The target is an ester cyclase: MSEENKAIVRRWLEDGLNARNLAIIDELFAPDYANHSPRLGVVGREYTALETAEFFVAFPDWRTTIDDVIAEGEKVVVRRTVQGTYTGEVQGAPVPPTGKLVTFTIWEMFRVSDGKIVERWAIHDFQQQISAK

The starting nanobody, numbered sequentially along its chain: QVQLAETGGGLVQPGGARTLSCAASESVSSFLRLGWYRQAPGKPRELVAEIIKNGKTLYGDSLKGRFTISRDNAANTVNLQMNNLAPEDTALYYCNAVRLDGLRVYSYWGQGTQVTVSS

Predicted structure:
């Protein structure tokens, strides 16, 4: 159970995000997937794919490193480091592309039910890192 | 090819109000994100407001409380209500629509509508 749930989340991070394979979202995420964004409220799979694609544009060398994974029941908690060079223009960004390496940490919790990712909560220091540099 | 047409600009006295409207050539419900941006002379284009498919809204930091974005699916428009306008709100206001196809982010812009706040 917990090991299977960790494997699903690891597969999203490695085979989805690091491999730039957004099609995997349809396989791994439930149709009613709920990402609890502090800024935007609850957003689903479609908006998650948009944000991810915009990150790939901004950071063409984008990569995440899994630092910790802990699971209990349906919950999987990940601490991971994201790195990328900010070279691509994304509309609405308060800072234009700097050409500099950005490194930030994501803490996130996923809920996995029946082999699908159904919920996510996250906190990260991206804005602090892009603004400090 | 998506076409966006802004209306509602013009000359406004300080403290006044104005509603901008953006008509789309495709259903506004088909876009993941719709928004209004503005650009004053010599300044970069900045976010005014955006609304996403689930109805959530986000505003530029200095604009909270004075501006309201809304989406009207029946009229097929995205609208910006601007209240208590000041000379610093003088800018060319652009409608924006965003969709995703595969890995490609498609962003569409209107020609813009000028709002000028007199002194």
């Amino acid at each position: 159970m917990s090991e299977e749930n960790k494997a699903i989340v690891r597969r999203w991070l490695e085979d989805g995000l690091n491999a730039r394979n957004l099609a995997i979202i349809d396989e791994l995420f439930a149709p009613d997937y709920a990402n609890h964004s502090p800024r935007l409220g609850v957003v689903g799979r479609e908006y998650t794919a948009l944000e991810t694609a915009e990150f790939f544009v901004a950071f063409p060398d984008w990569r995440t490193t899994i630092d910790d994974v802990i699971a209990e029941g349906e919950k999987v908690v990940v601490r991971r480091t994201v790195q990328g060079t900010y070279t691509g223009e994304v509309q609405g960004a308060p800072v234009p592309p700097t050409g500099k390496l950005v490194t930030f940490t994501i803490w996130e919790m996923f809920r996995v039910s029946d082999g699908k990712i159904v919920e996510r909560w996250a906190i990260h220091d991206f804005q602090q890192q892009i603004s400090a540099k | 090819q998506v076409q966006l047409a802004e209306t509602g600009g013009g000359l406004v006295q300080p403290g006044g109000a104005r509603t901008l409207s953006c008509a789309a050539s495709e259903s506004v419900s088909s876009f993941l994100r719709l928004g209004w941006y503005r650009q004053a002379p010599g300044k970069p284009r900045e976010l005014v407001a955006e609304i996403i498919k689930n109805g959530k809204t986000l505003y530029g930091d200095s604009l909270k409380g004075r501006f309201t974005i809304s989406r009207d699916n029946a009229a097929n428009t995205v609208n910006l209500q601007m209240n208590n306008l000041a000379p610093e709100d003088t800018a060319l206001y652009y409608c924006n629509a965003v969709r995703l196809d595969g890995l490609r982010v498609y962003s569409y812009w209107g020609q813009g509508t000028q709002v000028t706040v007199s002194s």

None of these binders has been made or assayed, so every structure and binding effect here is a prediction.

The first design combines E50Y in the binder's CDR2 with S107N in CDR3. Glu50 has no stable target contact, while Ser107 hydrogen-bonds to target Gln91. Predicted binding is improved, and this becomes the working design. Tyr50 grazes target Leu40 and Tyr47, Asn107 rests against Gln91, and binder Trp109 gains a hydrogen bond to Gln91 as binder Asn96 loses its own. An aromatic ring may suit those nonpolar neighbors better than a carboxylate, but this comparison cannot separate the swaps.

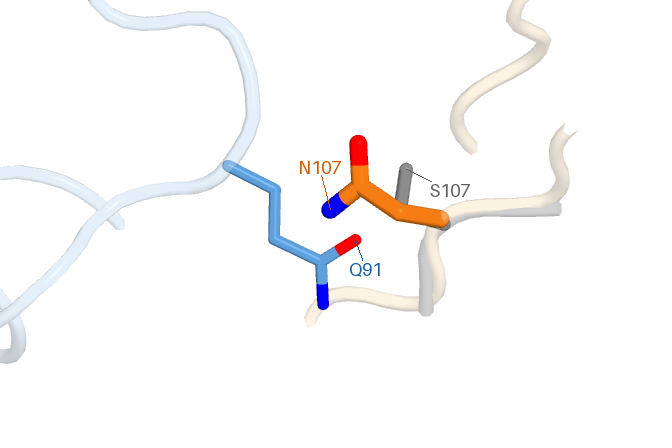
S107N beside target Gln91, with the old side chain gray, the new one orange and the target blue. Here and below, any dashes link polar atoms that lie close in one sampled model; only those that persist from model to model count as bonds in the text.

Next come R33Q and Y50D. Arg33, in CDR1, hydrogen-bonds to target Tyr47 and forms a salt bridge with Glu54; Tyr50 lightly touches target Leu40 and Tyr47. The pair is far inferior by the score and is dropped. Gln33 only brushes target Leu50, and Asp50 finds no lasting partner. New hydrogen bonds from the binder backbone to Tyr47 apparently cannot compensate, though either swap could be responsible.

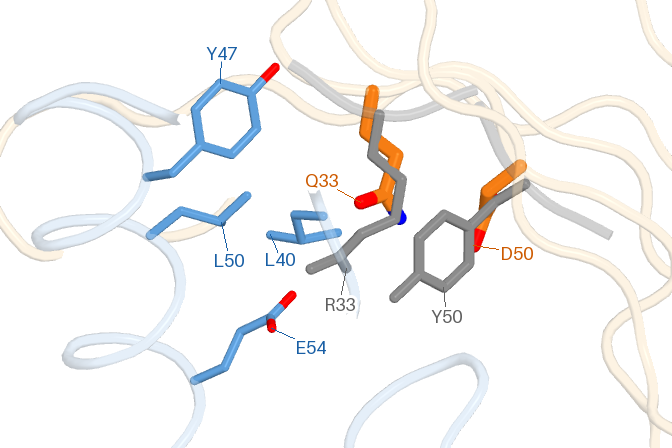
R33Q and Y50D with target Leu40, Tyr47, Leu50 and Glu54.

N54Y and N107I replace a CDR2 asparagine that hydrogen-bonds to the target backbone at Leu40 and Val42, and the CDR3 asparagine lying against target Gln91. Predicted binding is reduced, so neither is kept. Tyr54 contacts target Val43, Gly44 and Tyr47 and bonds to the Gly44 backbone, while Ile107 still meets Gln91. Binder Val105, however, loses target Ala53 and Glu54. The added bulk may shift how the binder sits, costing more than it gains.

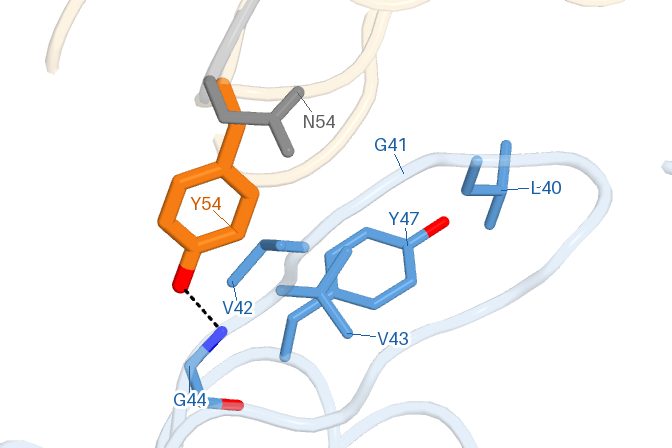
N54Y with the target's Leu40 to Gly44 stretch and Tyr47.

K53G removes a CDR2 lysine that forms a salt bridge with target Glu46. Predicted binding is essentially unchanged, and the working design keeps lysine. Gly53 makes no steady contact, so the bridge seems to be worth little, as is common when water competes for both charges.

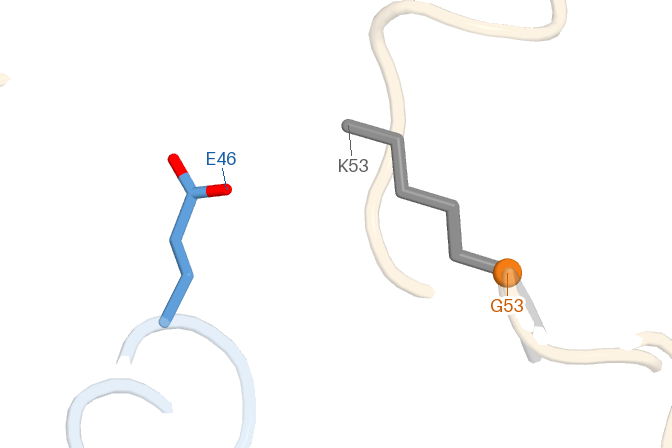
K53G beside target Glu46.

Y50E restores the original glutamate where Tyr50 skims target Leu40 and Tyr47. This design is inferior by the score, so tyrosine stays. Glu50 has no stable contact, and binder Trp109 loses its hydrogen bond to target Gln91. Since Asn107 is still present, this isolates a benefit of tyrosine over glutamate, plausibly from keeping a charge away from nonpolar surface.

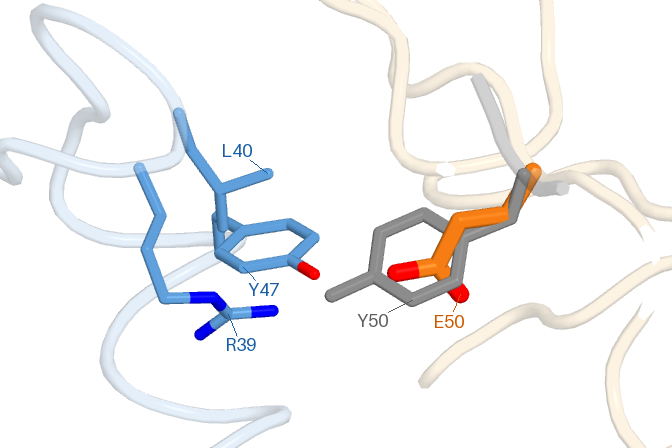
Y50E with target Arg39, Leu40 and Tyr47.

I52N changes the CDR2 isoleucine that sits against target Leu40 and Tyr47. Predicted binding is sharply reduced, and the swap is discarded. The binder cannot be placed reliably, leaving no new contacts to interpret. A polar amide is probably a poor substitute for hydrocarbon on this patch.

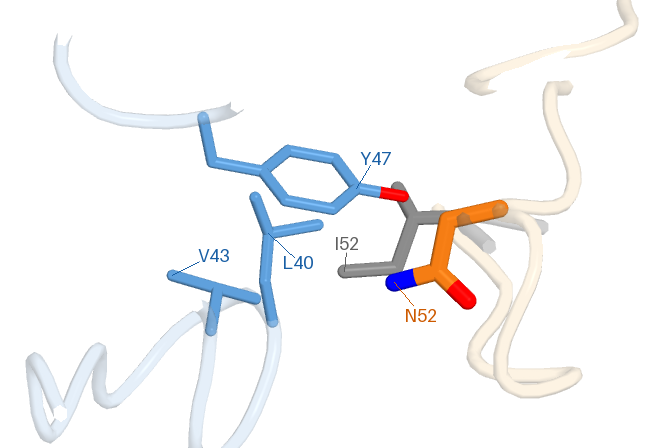
I52N with target Leu40, Val43 and Tyr47.

K53E reverses the charge of the lysine paired with target Glu46. By the score it is about level with the working design, which stays as it is. Glu53 now lies near a like charge at no evident cost, further suggesting that this ion pair contributes little.

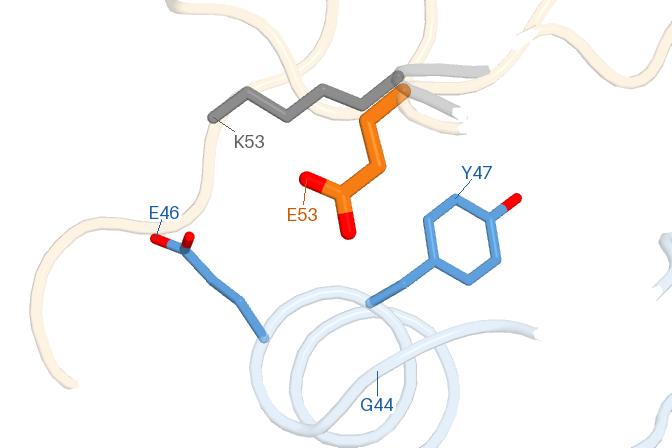
K53E with target Gly44, Glu46 and Tyr47.

I52L puts an isomer in place of the isoleucine touching target Leu40 and Tyr47. The result is far inferior by the score, and Ile52 remains. Leucine reaches the same residues, but other interactions disappear: binder Arg33's hydrogen bond to Tyr47, binder Asn54's to the Leu40 backbone, and binder Lys53's salt bridge. Moving the side chain's branch point seems to disturb its neighbors, so hydrophobicity alone is probably not enough here.

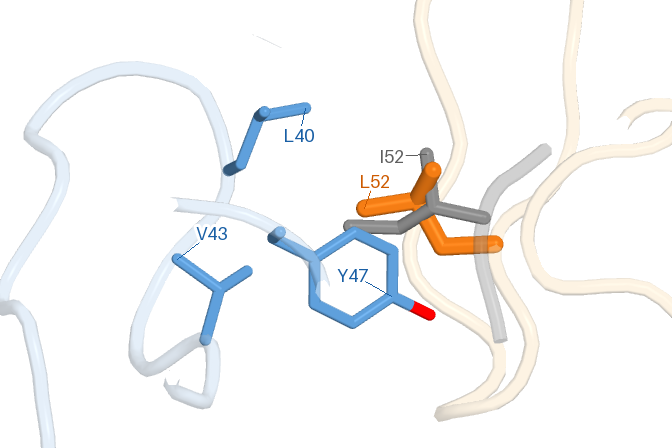
I52L with target Leu40, Val43 and Tyr47.

R33S shortens the arginine that engages target Tyr47 and Glu54. Predicted binding is greatly reduced, so arginine is retained. Ser33 has no steady contact, binder Val105 loses Glu54, and binder Trp109 loses its bond to target Gln91. The binder backbone again picks up hydrogen bonds to Tyr47, but these appear to be no substitute for arginine's reach and charge.

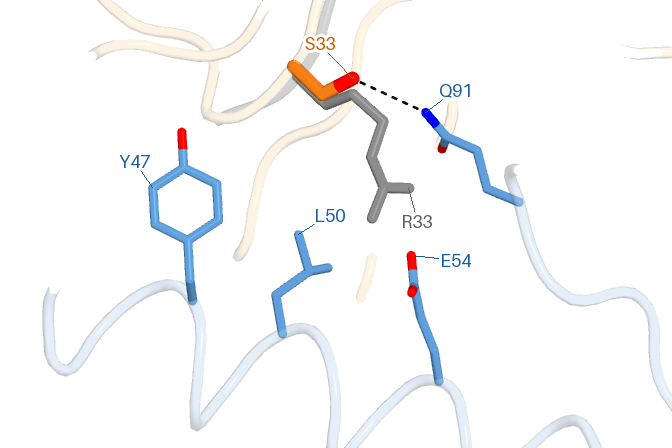
R33S with target Tyr47, Leu50, Glu54 and Gln91.

K56N replaces a CDR2 lysine lying against target Arg39 and Leu40. It is superior by the score and joins the working design. Asn56 keeps touching Leu40 and hydrogen-bonds to the target backbone at Leu40 and Val42, while binder Asn54 gives up its bond to Leu40. Binder Arg33 gains packing against target Tyr47 and Leu50, as does binder Leu103 against target Phe56. The backbone bonds may help, as may removing a positive charge beside Arg39.

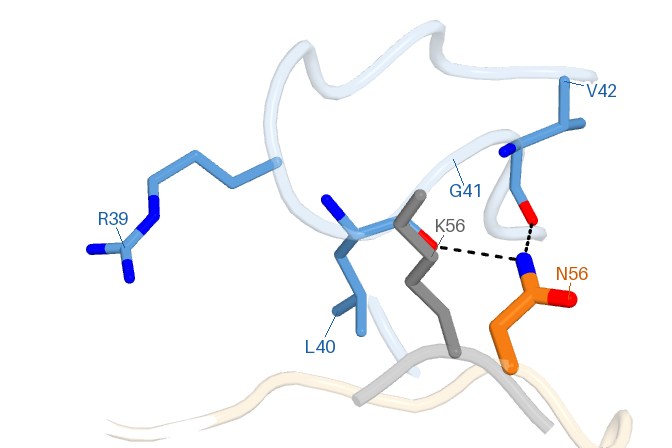
K56N with target Arg39, Leu40, Gly41 and Val42.

K53N and N56L together replace the lysine bridging to target Glu46 and the new asparagine bonded to the target loop. Predicted binding is about unchanged, and neither swap is adopted. Asn53 grazes target Glu46 and Tyr47, while Leu56 lies along target Leu40, Gly41 and Val42. Given how tolerant binder position 53 has been, packing may stand in for hydrogen bonds at 56, or losing Lys56 may be what matters most.

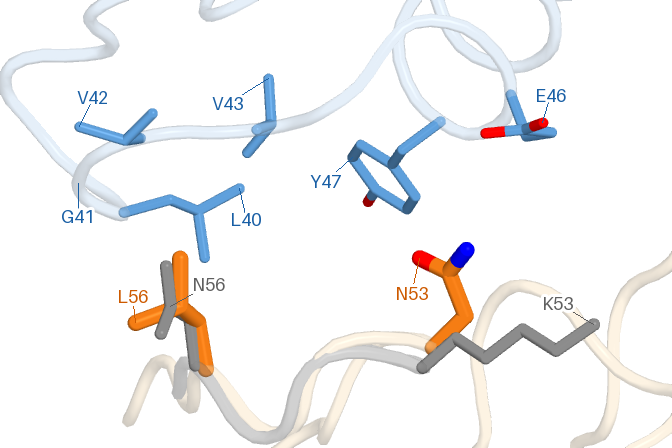
N56L and K53N with target Leu40 to Val43, Glu46 and Tyr47.

Another design pairs N56L with L103W. Asn56 bonds to the backbone of target Leu40 and Val42, and Leu103, in CDR3, touches target Leu22 and Phe56. Predicted binding is strongly reduced, and both are set aside. Leu56 now touches only Leu40. Trp103 spreads across target Leu22, Ala23, Ile25, Arg45, Glu46 and Ala49 and hydrogen-bonds to Asp26, but binder Leu100 loses target Ala49 and Leu50. The large ring may draw CDR3 out of position. It is the likelier cause, since N56L was tolerated before, but it is not tested alone.

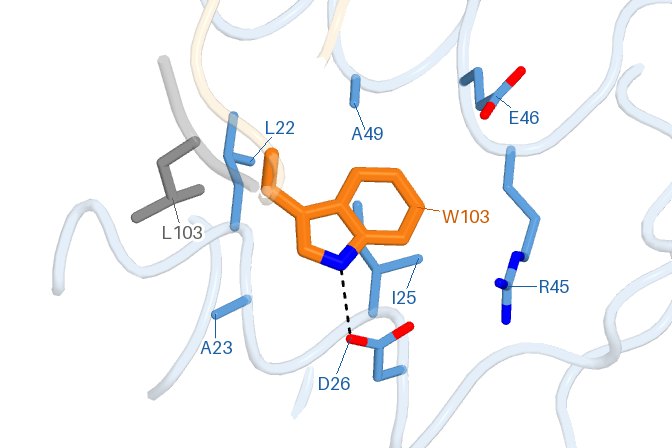
L103W, with the old binder laid onto the new pose, near target Leu22, Asp26, Glu46 and Ala49.

Y50V trims the tyrosine, which in the current working design rests on target Leu40. The two designs are comparable by the score, and Tyr50 stays. Val50 only just reaches Leu40, suggesting that tyrosine's advantage over glutamate owes more to being uncharged than to its ring.

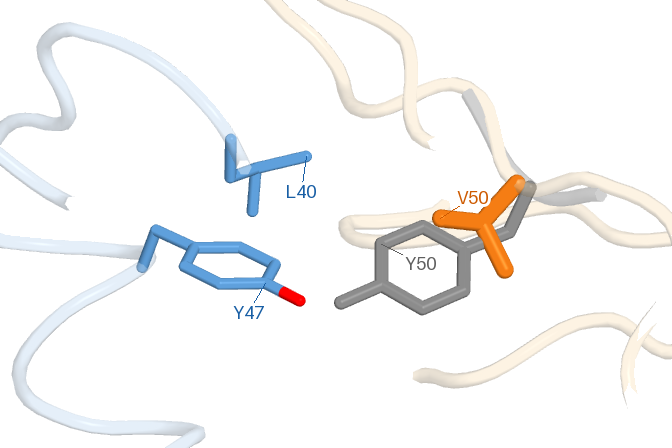
Y50V with target Leu40 and Tyr47.

R33V puts a small branched residue in place of the arginine that contacts target Tyr47, Leu50 and Glu54. This design is far inferior by the score and is not kept. No dependable binding pose emerges. As with serine, the likely problem is that valine offers neither the length nor the charge to engage Glu54.

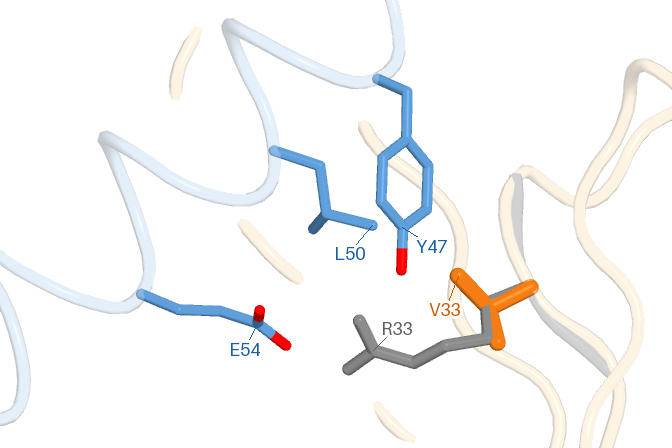
R33V laid onto the earlier design's pose, with target Tyr47, Leu50 and Glu54.

I52K comes with L100A. Ile52 now nestles among target Leu40, Val43 and Tyr47, while Leu100, in CDR3, covers target Ala49 and Leu50. Predicted binding is reduced by a wide margin, and the working design stands. The pose is too uncertain to assign contacts. A charge on the hydrophobic patch and a shorter side chain against the helix could both hurt.

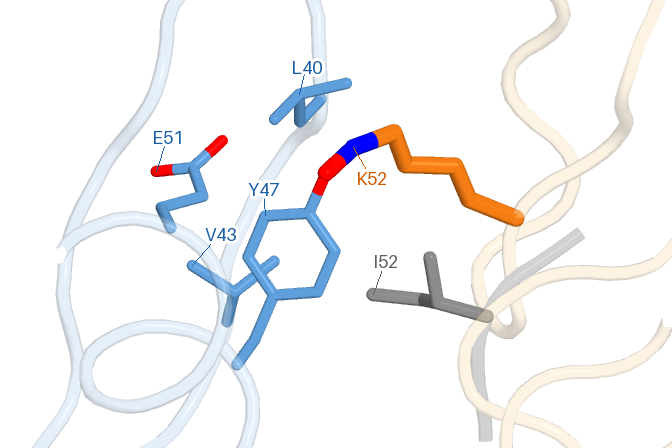
I52K with target Leu40, Val43, Tyr47 and Glu51.

L32D and L100V alter the CDR1 leucine touching target Glu46 and Leu50 and the CDR3 leucine touching target Ala49 and Leu50. By the score the combination is much inferior, and it is dropped. Asp32 has no steady contact, Val100 retains only Leu50, and binder Arg33 loses its packing on Leu50. Thinner hydrophobic coverage and an acid near Glu46 are both plausible causes, and their shares cannot be separated.

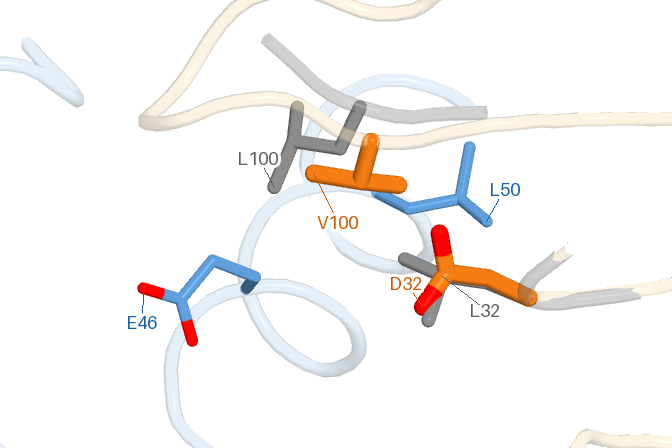
L100V and L32D, with the old binder laid onto the new pose, beside target Glu46 and Leu50.

The best design overall carries E50Y, K56N and S107N. Its predicted binding is greatly improved over the start, and its interface is modelled with confidence.

Its sequence is: QVQLAETGGGLVQPGGARTLSCAASESVSSFLRLGWYRQAPGKPRELVAYIIKNGNTLYGDSLKGRFTISRDNAANTVNLQMNNLAPEDTALYYCNAVRLDGLRVYNYWGQGTQVTVSS

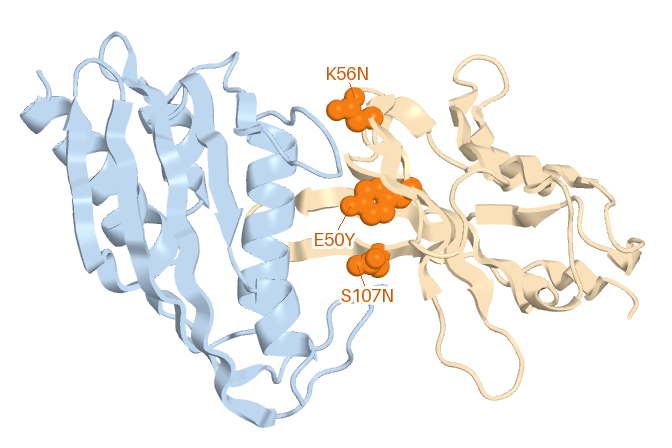
The final complex, with the target pale blue, the binder pale orange and side chains that differ from the start as orange spheres.

For this target, the predictions most clearly favor arginine at binder position 33, spanning target Tyr47, Leu50 and Glu54, and isoleucine at 52, fitted against target Leu40, Val43 and Tyr47. Every design that replaces either fares far worse, even with leucine at 52. Beside the target's Leu40 loop they favor uncharged binder residues: tyrosine or valine over glutamate at 50, and asparagine, or probably leucine, over lysine at 56.

The binder's Leu32, Leu100, Leu103 and Asn54 look worth keeping, although that evidence comes only from paired swaps. Position 53 is permissive despite its salt bridge, and Asn107's own contribution is unresolved. The predictions argue against putting charge on the nonpolar patches, and suggest caution with large aromatics at 54 or 103, where new contacts come alongside lost CDR3 packing on the target helix.